Biochemist: The target is small ubiquitin-related modifier (SUMO) from Mesangiospermae.

Target sequence: MSGVNRDNGKKPAAAAADEQRSTDVNLKVKSQKRKTMYFRMKRDTPLQELIDVYSKRYDIYNFRFLFNGQGINPKLTAIQSGMKDGDEIDAMLHVDGGGGRLVQ

Starting nanobody: QGQLVESGGGLVQPGGSLRLSCADAGDTSGLYSMAWYRQAPGKERELVARIYPDGIIRYADFVKGRFTISRDNAKSTLYLQMNSLKPEDTAMYYCARVDFGDEVRIYWGQGTRVTVSA

Computed backbone of the complex, before any changes:
């Protein structure tokens, strides 16, 4: 059950280099017509949190969120989705003037 | 820097009730939302309920009618009253807080275990 992909514990020796491992990820959410929003969250935070915050900020609940051109799964985390620090997520609407792709 | 501490979990029989608490000893002067999530073994962490700064409340579909989220602003404490508990509610329950600002910050407590078994 517990795979080798668990690395948010303190199992490694606490050398200074080992203490550099970060449990946070910084992500950006961009859309064609809106300011970039910046997020700081634990790497194991479901992406649903990011989606909810962005959607609530603009009161728009039919954004499509893309990472590297592929729709993200809200139930997965940044780690599970292969996202790294500083990565960008695109928030798309059908009505954003052809700048985005309709994902469905 | 906020720190969230959940409590109130335990072992309960089906049909029973539990009240979870999440104490936030951090700064309460800004705009923030709070939520309960849960994670069953082998599954992804999923939203249970959320309360926004404007007082709007949202529940996951599986919760409607059984759980109630509330907040005591004077005590900086978030609650989840869980009634009519089912074995599928067995999970680690986490409190989450979202601080709104130039950088949105999302952070979690360590969780409290709820076990519903006959």
């Amino acid at each position: 059950m517990s795979g080798v992909n668990r690395d948010n514990g303190k199992k490694p020796a606490a050398a200074a280099a080992d203490e550099q491992r970060s449990t946070d990820v910084n992500l950006k959410v961009k859309s064609q017509k809106r300011k970039t929003m910046y997020f700081r969250m634990k790497r194991d935070t479901p992406l649903q949190e990011l989606i909810d915050v962005y959607s609530k900020r603009y009161d728009i609940y039919n954004f499509r969120f893309l990472f590297n051109g592929q729709g993200i799964n809200p139930k997965l985390t940044a780690i599970q989705s292969g996202m790294k620090d500083g990565d960008e997520i695109d928030a798309m609407l059908h009505v954003d003037g052809g700048g985005g792709r309709l994902v469905q | 820097q906020g720190q969230l501490v959940e409590s109130g979990g335990g072992l309960v029989q089906p049909g029973g009730s539990l009240r979870l608490s999440c104490a936030d000893a951090g700064d309460t002067s800004g705009l923030y939302s709070m939520a309960w999530y849960r994670q069953a073994p082998g599954k992804e962490r999923e939203l249970v309920a959320r309360i926004y700064p404007d007082g709007i409340i949202r529940y996951a579909d599986f919760v409607k009618g059984r759980f109630t989220i509330s907040r005591d602003n004077a005590k900086s404490t978030l609650y989840l009253q869980m009634n009519s508990l089912k074995p599928e509610d067995t999970a680690m329950y986490y409190c989450a807080r979202v601080d709104f600002g130039d950088e949105v910050r999302i952070y979690w407590g360590q969780g409290t275990r709820v076990t519903v078994s006959a």

Structural biologist: Every structure here is modelled, and every effect on binding is a computed judgement of that modelled interface rather than a measurement.

Biochemist: Numbering each chain sequentially, the first trial is I106Y in the binder's CDR3. What does it do?

Structural biologist: Ile106 makes a backbone hydrogen bond with target Arg40 and rests against target Met41 and Glu49. Tyrosine is predicted to be severely damaging. No reliable binding pose emerges, perhaps because the site cannot accommodate a long ring with a polar tip.

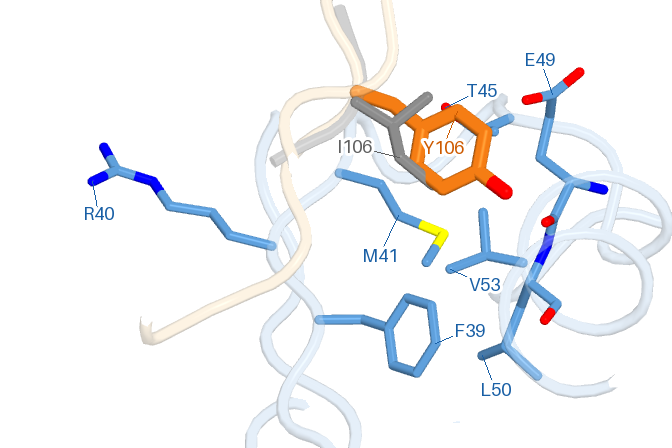
I106Y overlaid on the earlier pose near target Arg40, Met41 and Glu49, with the old side chain gray, the new one orange and target residues blue. Here and below, any dashes link polar atoms that lie close in one sampled model; some don't hold up in repeat predictions, and the text doesn't count them.

Biochemist: What about V104F, in the same loop?

Structural biologist: Val104 pairs its backbone with Tyr38 and Arg40 on a target strand, and touches target Phe39 and Val53. The variant ranks far worse. It cannot be placed with confidence, which suggests too little room for a ring between the target's strand and helix.

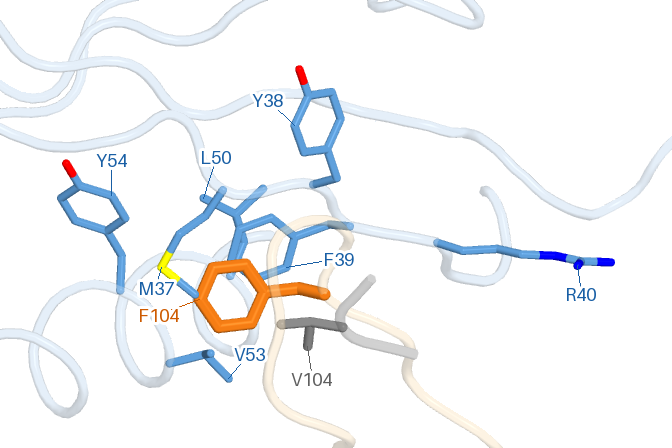
V104F overlaid on the earlier pose, with target Tyr38, Phe39, Arg40 and Val53.

Biochemist: And F100M, also in CDR3?

Structural biologist: Phe100 lies against Val53 on the target helix. Methionine is a predicted gain, giving a new best design so far. It touches the same valine, so the contacts do not explain the improvement.

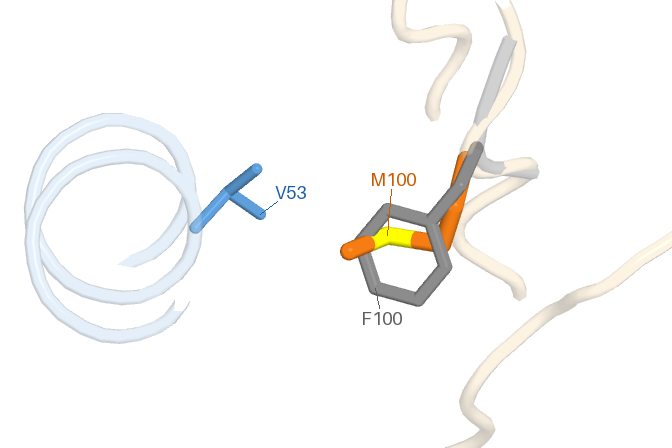
F100M beside target Val53.

Biochemist: With Met100 carried forward, how does V104L fare?

Structural biologist: Val104 has its backbone bonds to target Tyr38 and Arg40, and nestles against target Phe39 and Val53. Leucine brings a large predicted loss. The binder adopts a different pose, where Leu104 keeps the Arg40 bond but meets target Met41 and Glu49 instead. Even one extra carbon may upset the fit.

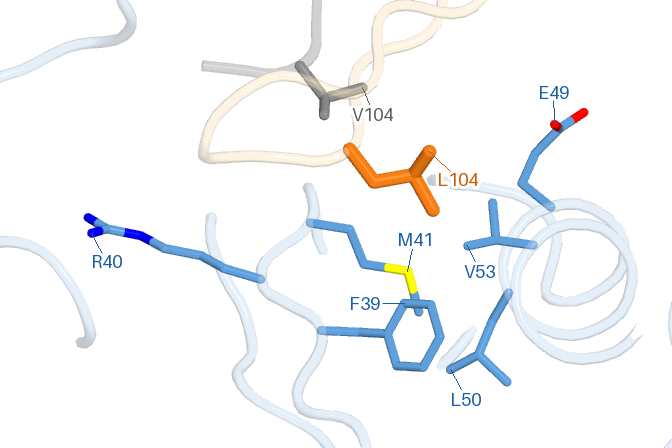
V104L with the old binder overlaid on the new pose, near target Arg40, Met41 and Glu49.

Biochemist: What happens with V98I?

Structural biologist: Val98, in CDR3, only grazes target Glu49 and Val53. Isoleucine ranks far worse. Its own contacts stay marginal, while binder Arg45 loses target Pro46, and binder Trp108 loses its hydrogen bond and packing with target Thr45. The added bulk may nudge the framework away.

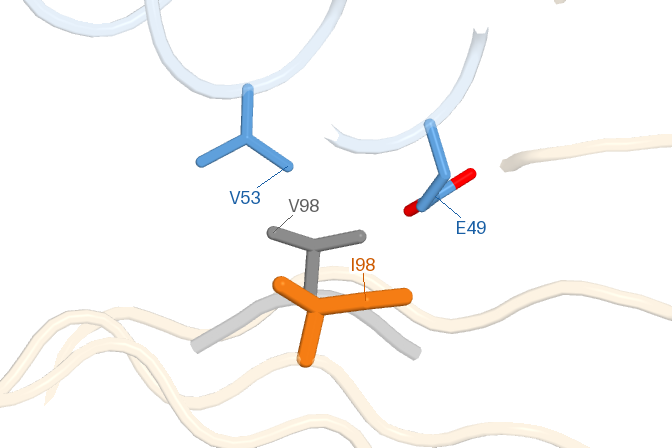
V98I near target Glu49 and Val53.

Biochemist: How does M100Y compare?

Structural biologist: Met100 touches target Val53. Tyrosine is predicted to be tolerated, ranking about level, so methionine stays. The ring also reaches Val53, making it unlikely that size alone explains methionine's advantage over phenylalanine.

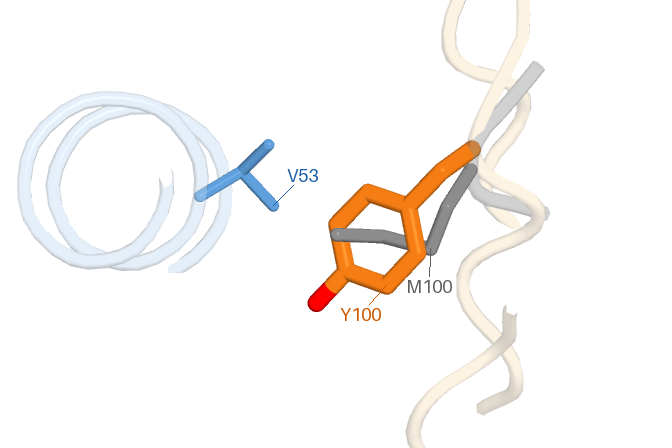
M100Y beside target Val53.

Biochemist: Over in CDR2, what does Y52S do?

Structural biologist: Binder Tyr52 hydrogen-bonds to target Asp52 and leans on target Lys56. Serine is predicted to be highly damaging. It forms a hydrogen bond to Lys56, but the salt bridges from binder Arg50 to target Asp52 and from binder Asp54 to Lys56 disappear. Binder Tyr37 also leaves target Pro46. The ring probably helps keep the surrounding charged groups aligned.

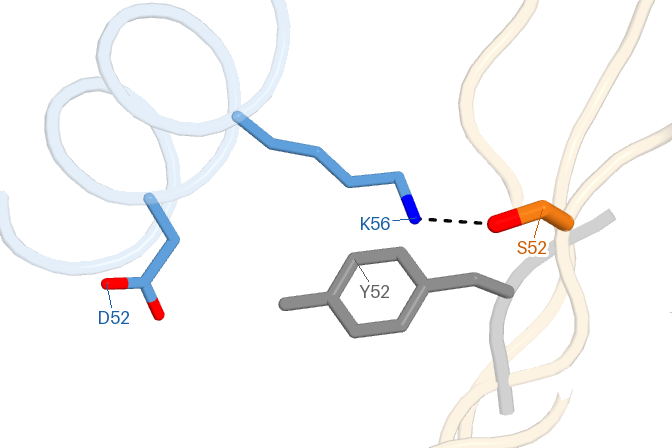
Y52S with target Asp52 and Lys56.

Biochemist: What is the prediction for I106D?

Structural biologist: In the best design so far, Ile106 bonds to the target Arg40 backbone and contacts target Met41 and Thr45. Aspartate ranks far worse. No dependable pose is found, plausibly because burying a charge in a partly nonpolar site near target Glu49 is costly.

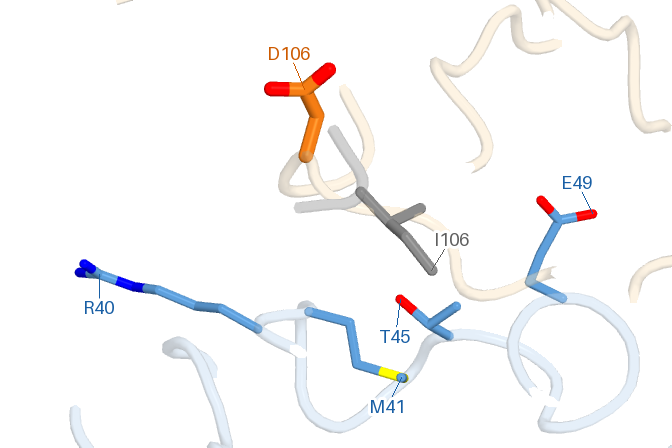
I106D overlaid on the earlier pose, with target Arg40, Met41, Thr45 and Glu49.

Biochemist: And I106L?

Structural biologist: This replaces the same isoleucine, against target Arg40, Met41 and Thr45, and the predicted loss is large. Leucine retains the backbone bond and Thr45 but exchanges Met41 for target Glu49, while binder Trp108 shifts from target Pro46 to Asp44. As the two side chains are isomers, shape seems to matter: isoleucine branches next to the backbone, which also suits strand geometry.

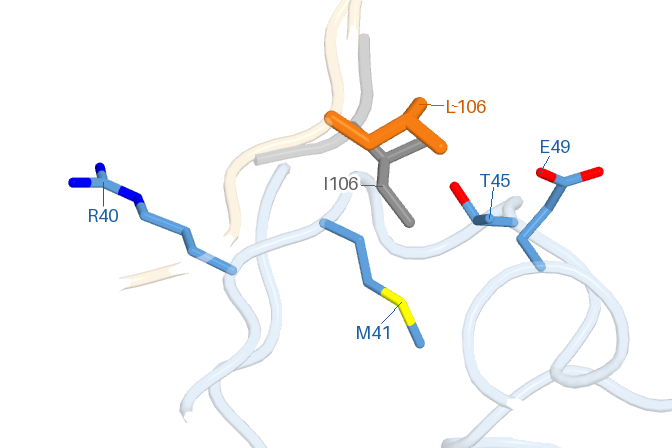
I106L among target Arg40, Met41, Thr45 and Glu49.

Biochemist: How does R50N turn out?

Structural biologist: Arg50, in CDR2, forms salt bridges with Glu49 and Asp52 on the target helix. The substitution is predicted to be very damaging, and leaves no trustworthy pose. Short, neutral asparagine presumably lacks both the reach and the charge to engage that acidic pair.

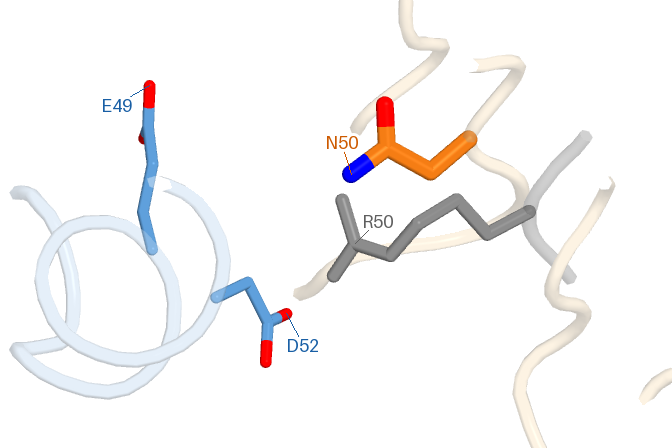
R50N with target Glu49 and Asp52.

Biochemist: What about nearby D54M?

Structural biologist: Binder Asp54 makes a salt bridge with target Lys56. With methionine, the design ranks far worse. Met54 finds no consistent partner, although binder Val98 now rests on target Glu49. Losing the charge pair is the likely cause.

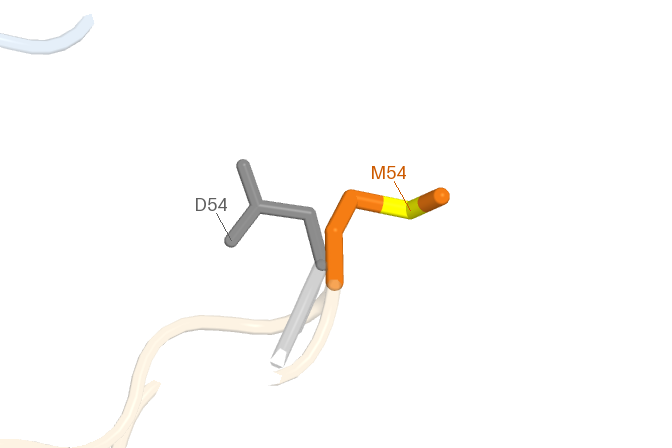
D54M with the old binder overlaid on the new pose and no target residue close enough to draw.

Biochemist: Back in CDR3, what does V104G do?

Structural biologist: Val104 supplies backbone bonds to target Tyr38 and Arg40 and nonpolar contact with target Phe39 and Val53. A large predicted loss follows, with no convincing placement of the binder. Glycine could make the same backbone bonds in principle, but it probably leaves a cavity and loosens the strand.

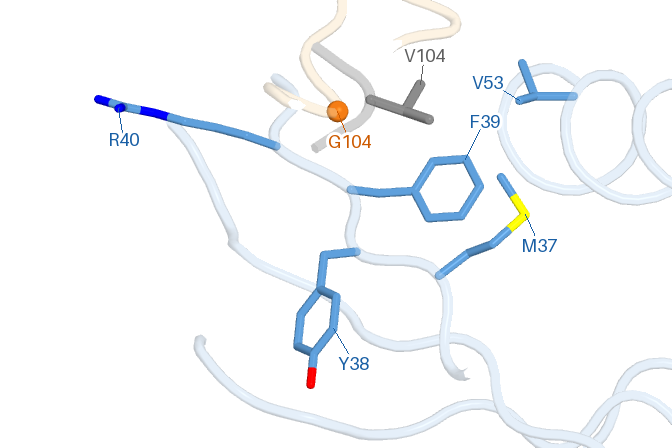
V104G overlaid on the earlier pose, with target Tyr38, Phe39, Arg40 and Val53.

Biochemist: And next door, E103V?

Structural biologist: Glu103 lies against target Tyr38 and Arg40, without a salt bridge to the arginine. Valine is predicted to be advantageous and joins Met100 in the best design so far. It keeps both contacts and adds target Phe39. A nonpolar residue that favors strands may sit better along this edge of the target.

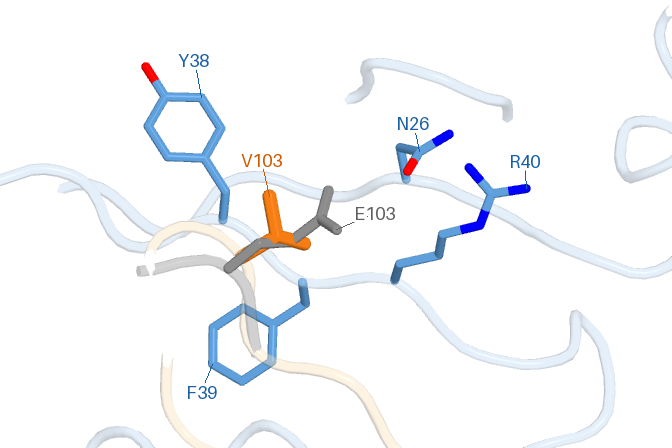
E103V beside target Tyr38, Phe39 and Arg40.

Biochemist: What comes of P53S in CDR2?

Structural biologist: Binder Pro53 has no persistent contact with the target. Serine ranks better and is carried forward. It has no regular partner either, so the contacts offer no explanation. Removing proline's backbone constraint might help the flanking binder residues, Tyr52 and Asp54, settle into place.

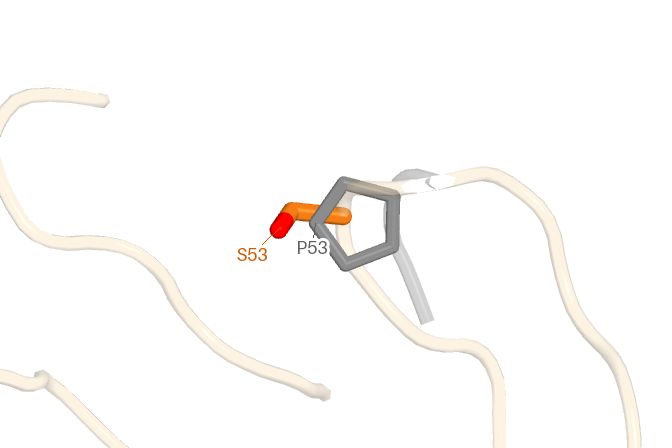
P53S, with no target residue near enough to be shown.

Biochemist: On that background, how does I106F do?

Structural biologist: Here Ile106 touches target Met41, Thr45 and Glu49, besides its backbone bond to target Arg40. Phenylalanine ranks worse. It keeps Met41 and Glu49 and reaches target Phe39 and Val53, but gives up Thr45 and the backbone bond. Binder Tyr37 and Arg45 both lose target Pro46. The ring appears to fit only by disturbing the strand pairing.

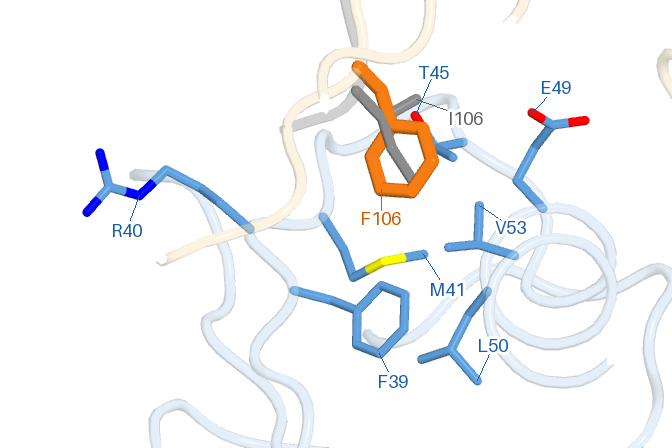
I106F among target Phe39, Arg40, Met41, Glu49 and Val53.

Biochemist: What is the effect of V103D?

Structural biologist: Val103 lies across target Tyr38, Phe39 and Arg40. Aspartate is predicted to be strongly damaging. Only the Tyr38 contact survives, and no salt bridge forms with Arg40. As with the earlier glutamate, packing and strand preference seem to count for more here than negative charge.

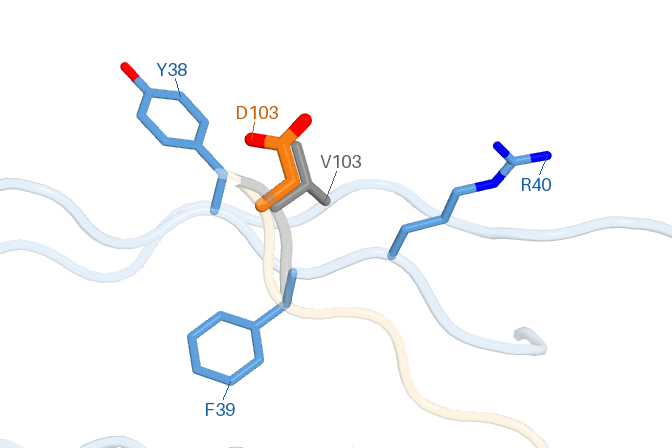
V103D with target Tyr38, Phe39 and Arg40.

Biochemist: How does R50N fare now that the binder carries Val103 and Ser53?

Structural biologist: Arg50 still bridges target Glu49 and Asp52. Asparagine again ranks far worse. This time there is a pose, in which Asn50 makes no lasting contact. Binder Tyr52 loses its packing against target Asp52, and binder Val104 loses target Val53, though binder Glu44 picks up target Lys75. The salt bridges may help seat the wider interface.

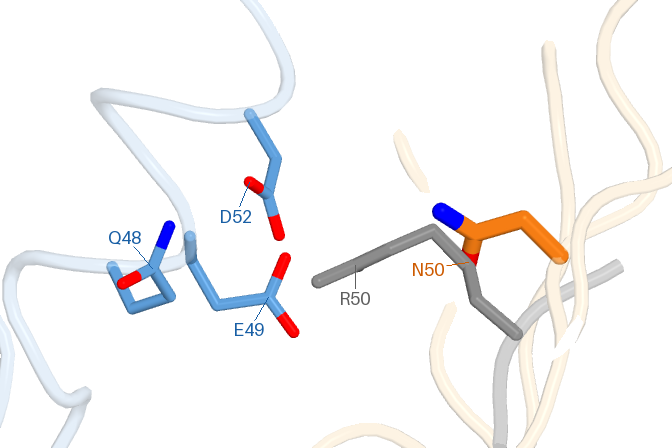
R50N near target Gln48, Glu49 and Asp52.

Biochemist: And I106L on this same background?

Structural biologist: Ile106 has its backbone bond to target Arg40 and contacts with target Met41, Thr45 and Glu49. Leucine is once more a large predicted loss. It keeps all of these except Thr45. Binder Arg45 trades target Pro46 for a salt bridge with target Asp44, and binder Trp108 gains target Lys42. Both leucine trials cost a framework contact with Pro46, suggesting that this side chain influences how the framework sits.

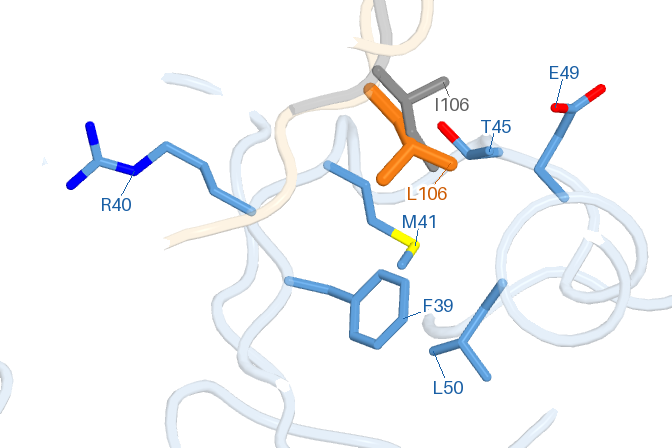
I106L with target Arg40, Met41, Thr45 and Glu49.

Biochemist: What does M100G do?

Structural biologist: In the best design so far, Met100 rests against target Met37. Glycine is predicted to be tolerated, with essentially no change in rank, so methionine is kept. Gly100 makes no stable contact, which implies that this side chain contributes little on this background.

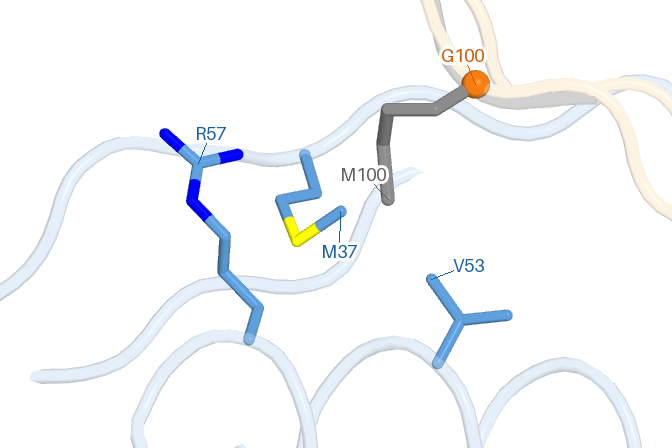
M100G near target Met37, Val53 and Arg57.

Biochemist: Which design ranks best overall?

Structural biologist: The one carrying P53S/F100M/E103V, which ranks far better than the start and has a confidently predicted interface.

Its sequence: QGQLVESGGGLVQPGGSLRLSCADAGDTSGLYSMAWYRQAPGKERELVARIYSDGIIRYADFVKGRFTISRDNAKSTLYLQMNSLKPEDTAMYYCARVDMGDVVRIYWGQGTRVTVSA

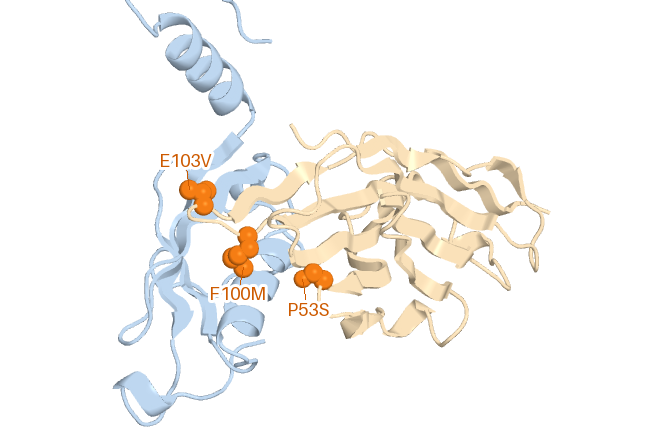
The whole final complex, with the target pale blue, the binder pale orange and the side chains changed by P53S/F100M/E103V as orange spheres.

Biochemist: So what does this target want from a binder?

Structural biologist: The predictions favor a CDR3 that pairs its backbone with the target strand at Tyr38 and Arg40, using nonpolar side chains that branch next to the backbone. Binder Val103 covers that strand, Val104 fits against target Phe39 and Val53, and Ile106 meets target Met41, Thr45 and Glu49.

Along the target helix, they favor complementary charges from CDR2: binder Arg50 for target Glu49 and Asp52, and binder Asp54 for target Lys56, supported by the ring of binder Tyr52. The modelled framework takes part too. Its Tyr37, Arg45 and Trp108 gather around target Pro46, although no trial substitutes them.

Biochemist: And where is there freedom, and what should be avoided?

Structural biologist: Binder position 100 is permissive, with tyrosine and glycine each ranking alongside methionine, though phenylalanine ranks below it. At binder position 53, serine is favored over proline. The predictions argue against acidic residues at 103, a larger or missing side chain at 104, extra bulk at 98, and removing the charges or ring that CDR2 presents to the helix. At 106 they favor isoleucine over every alternative tried, even leucine.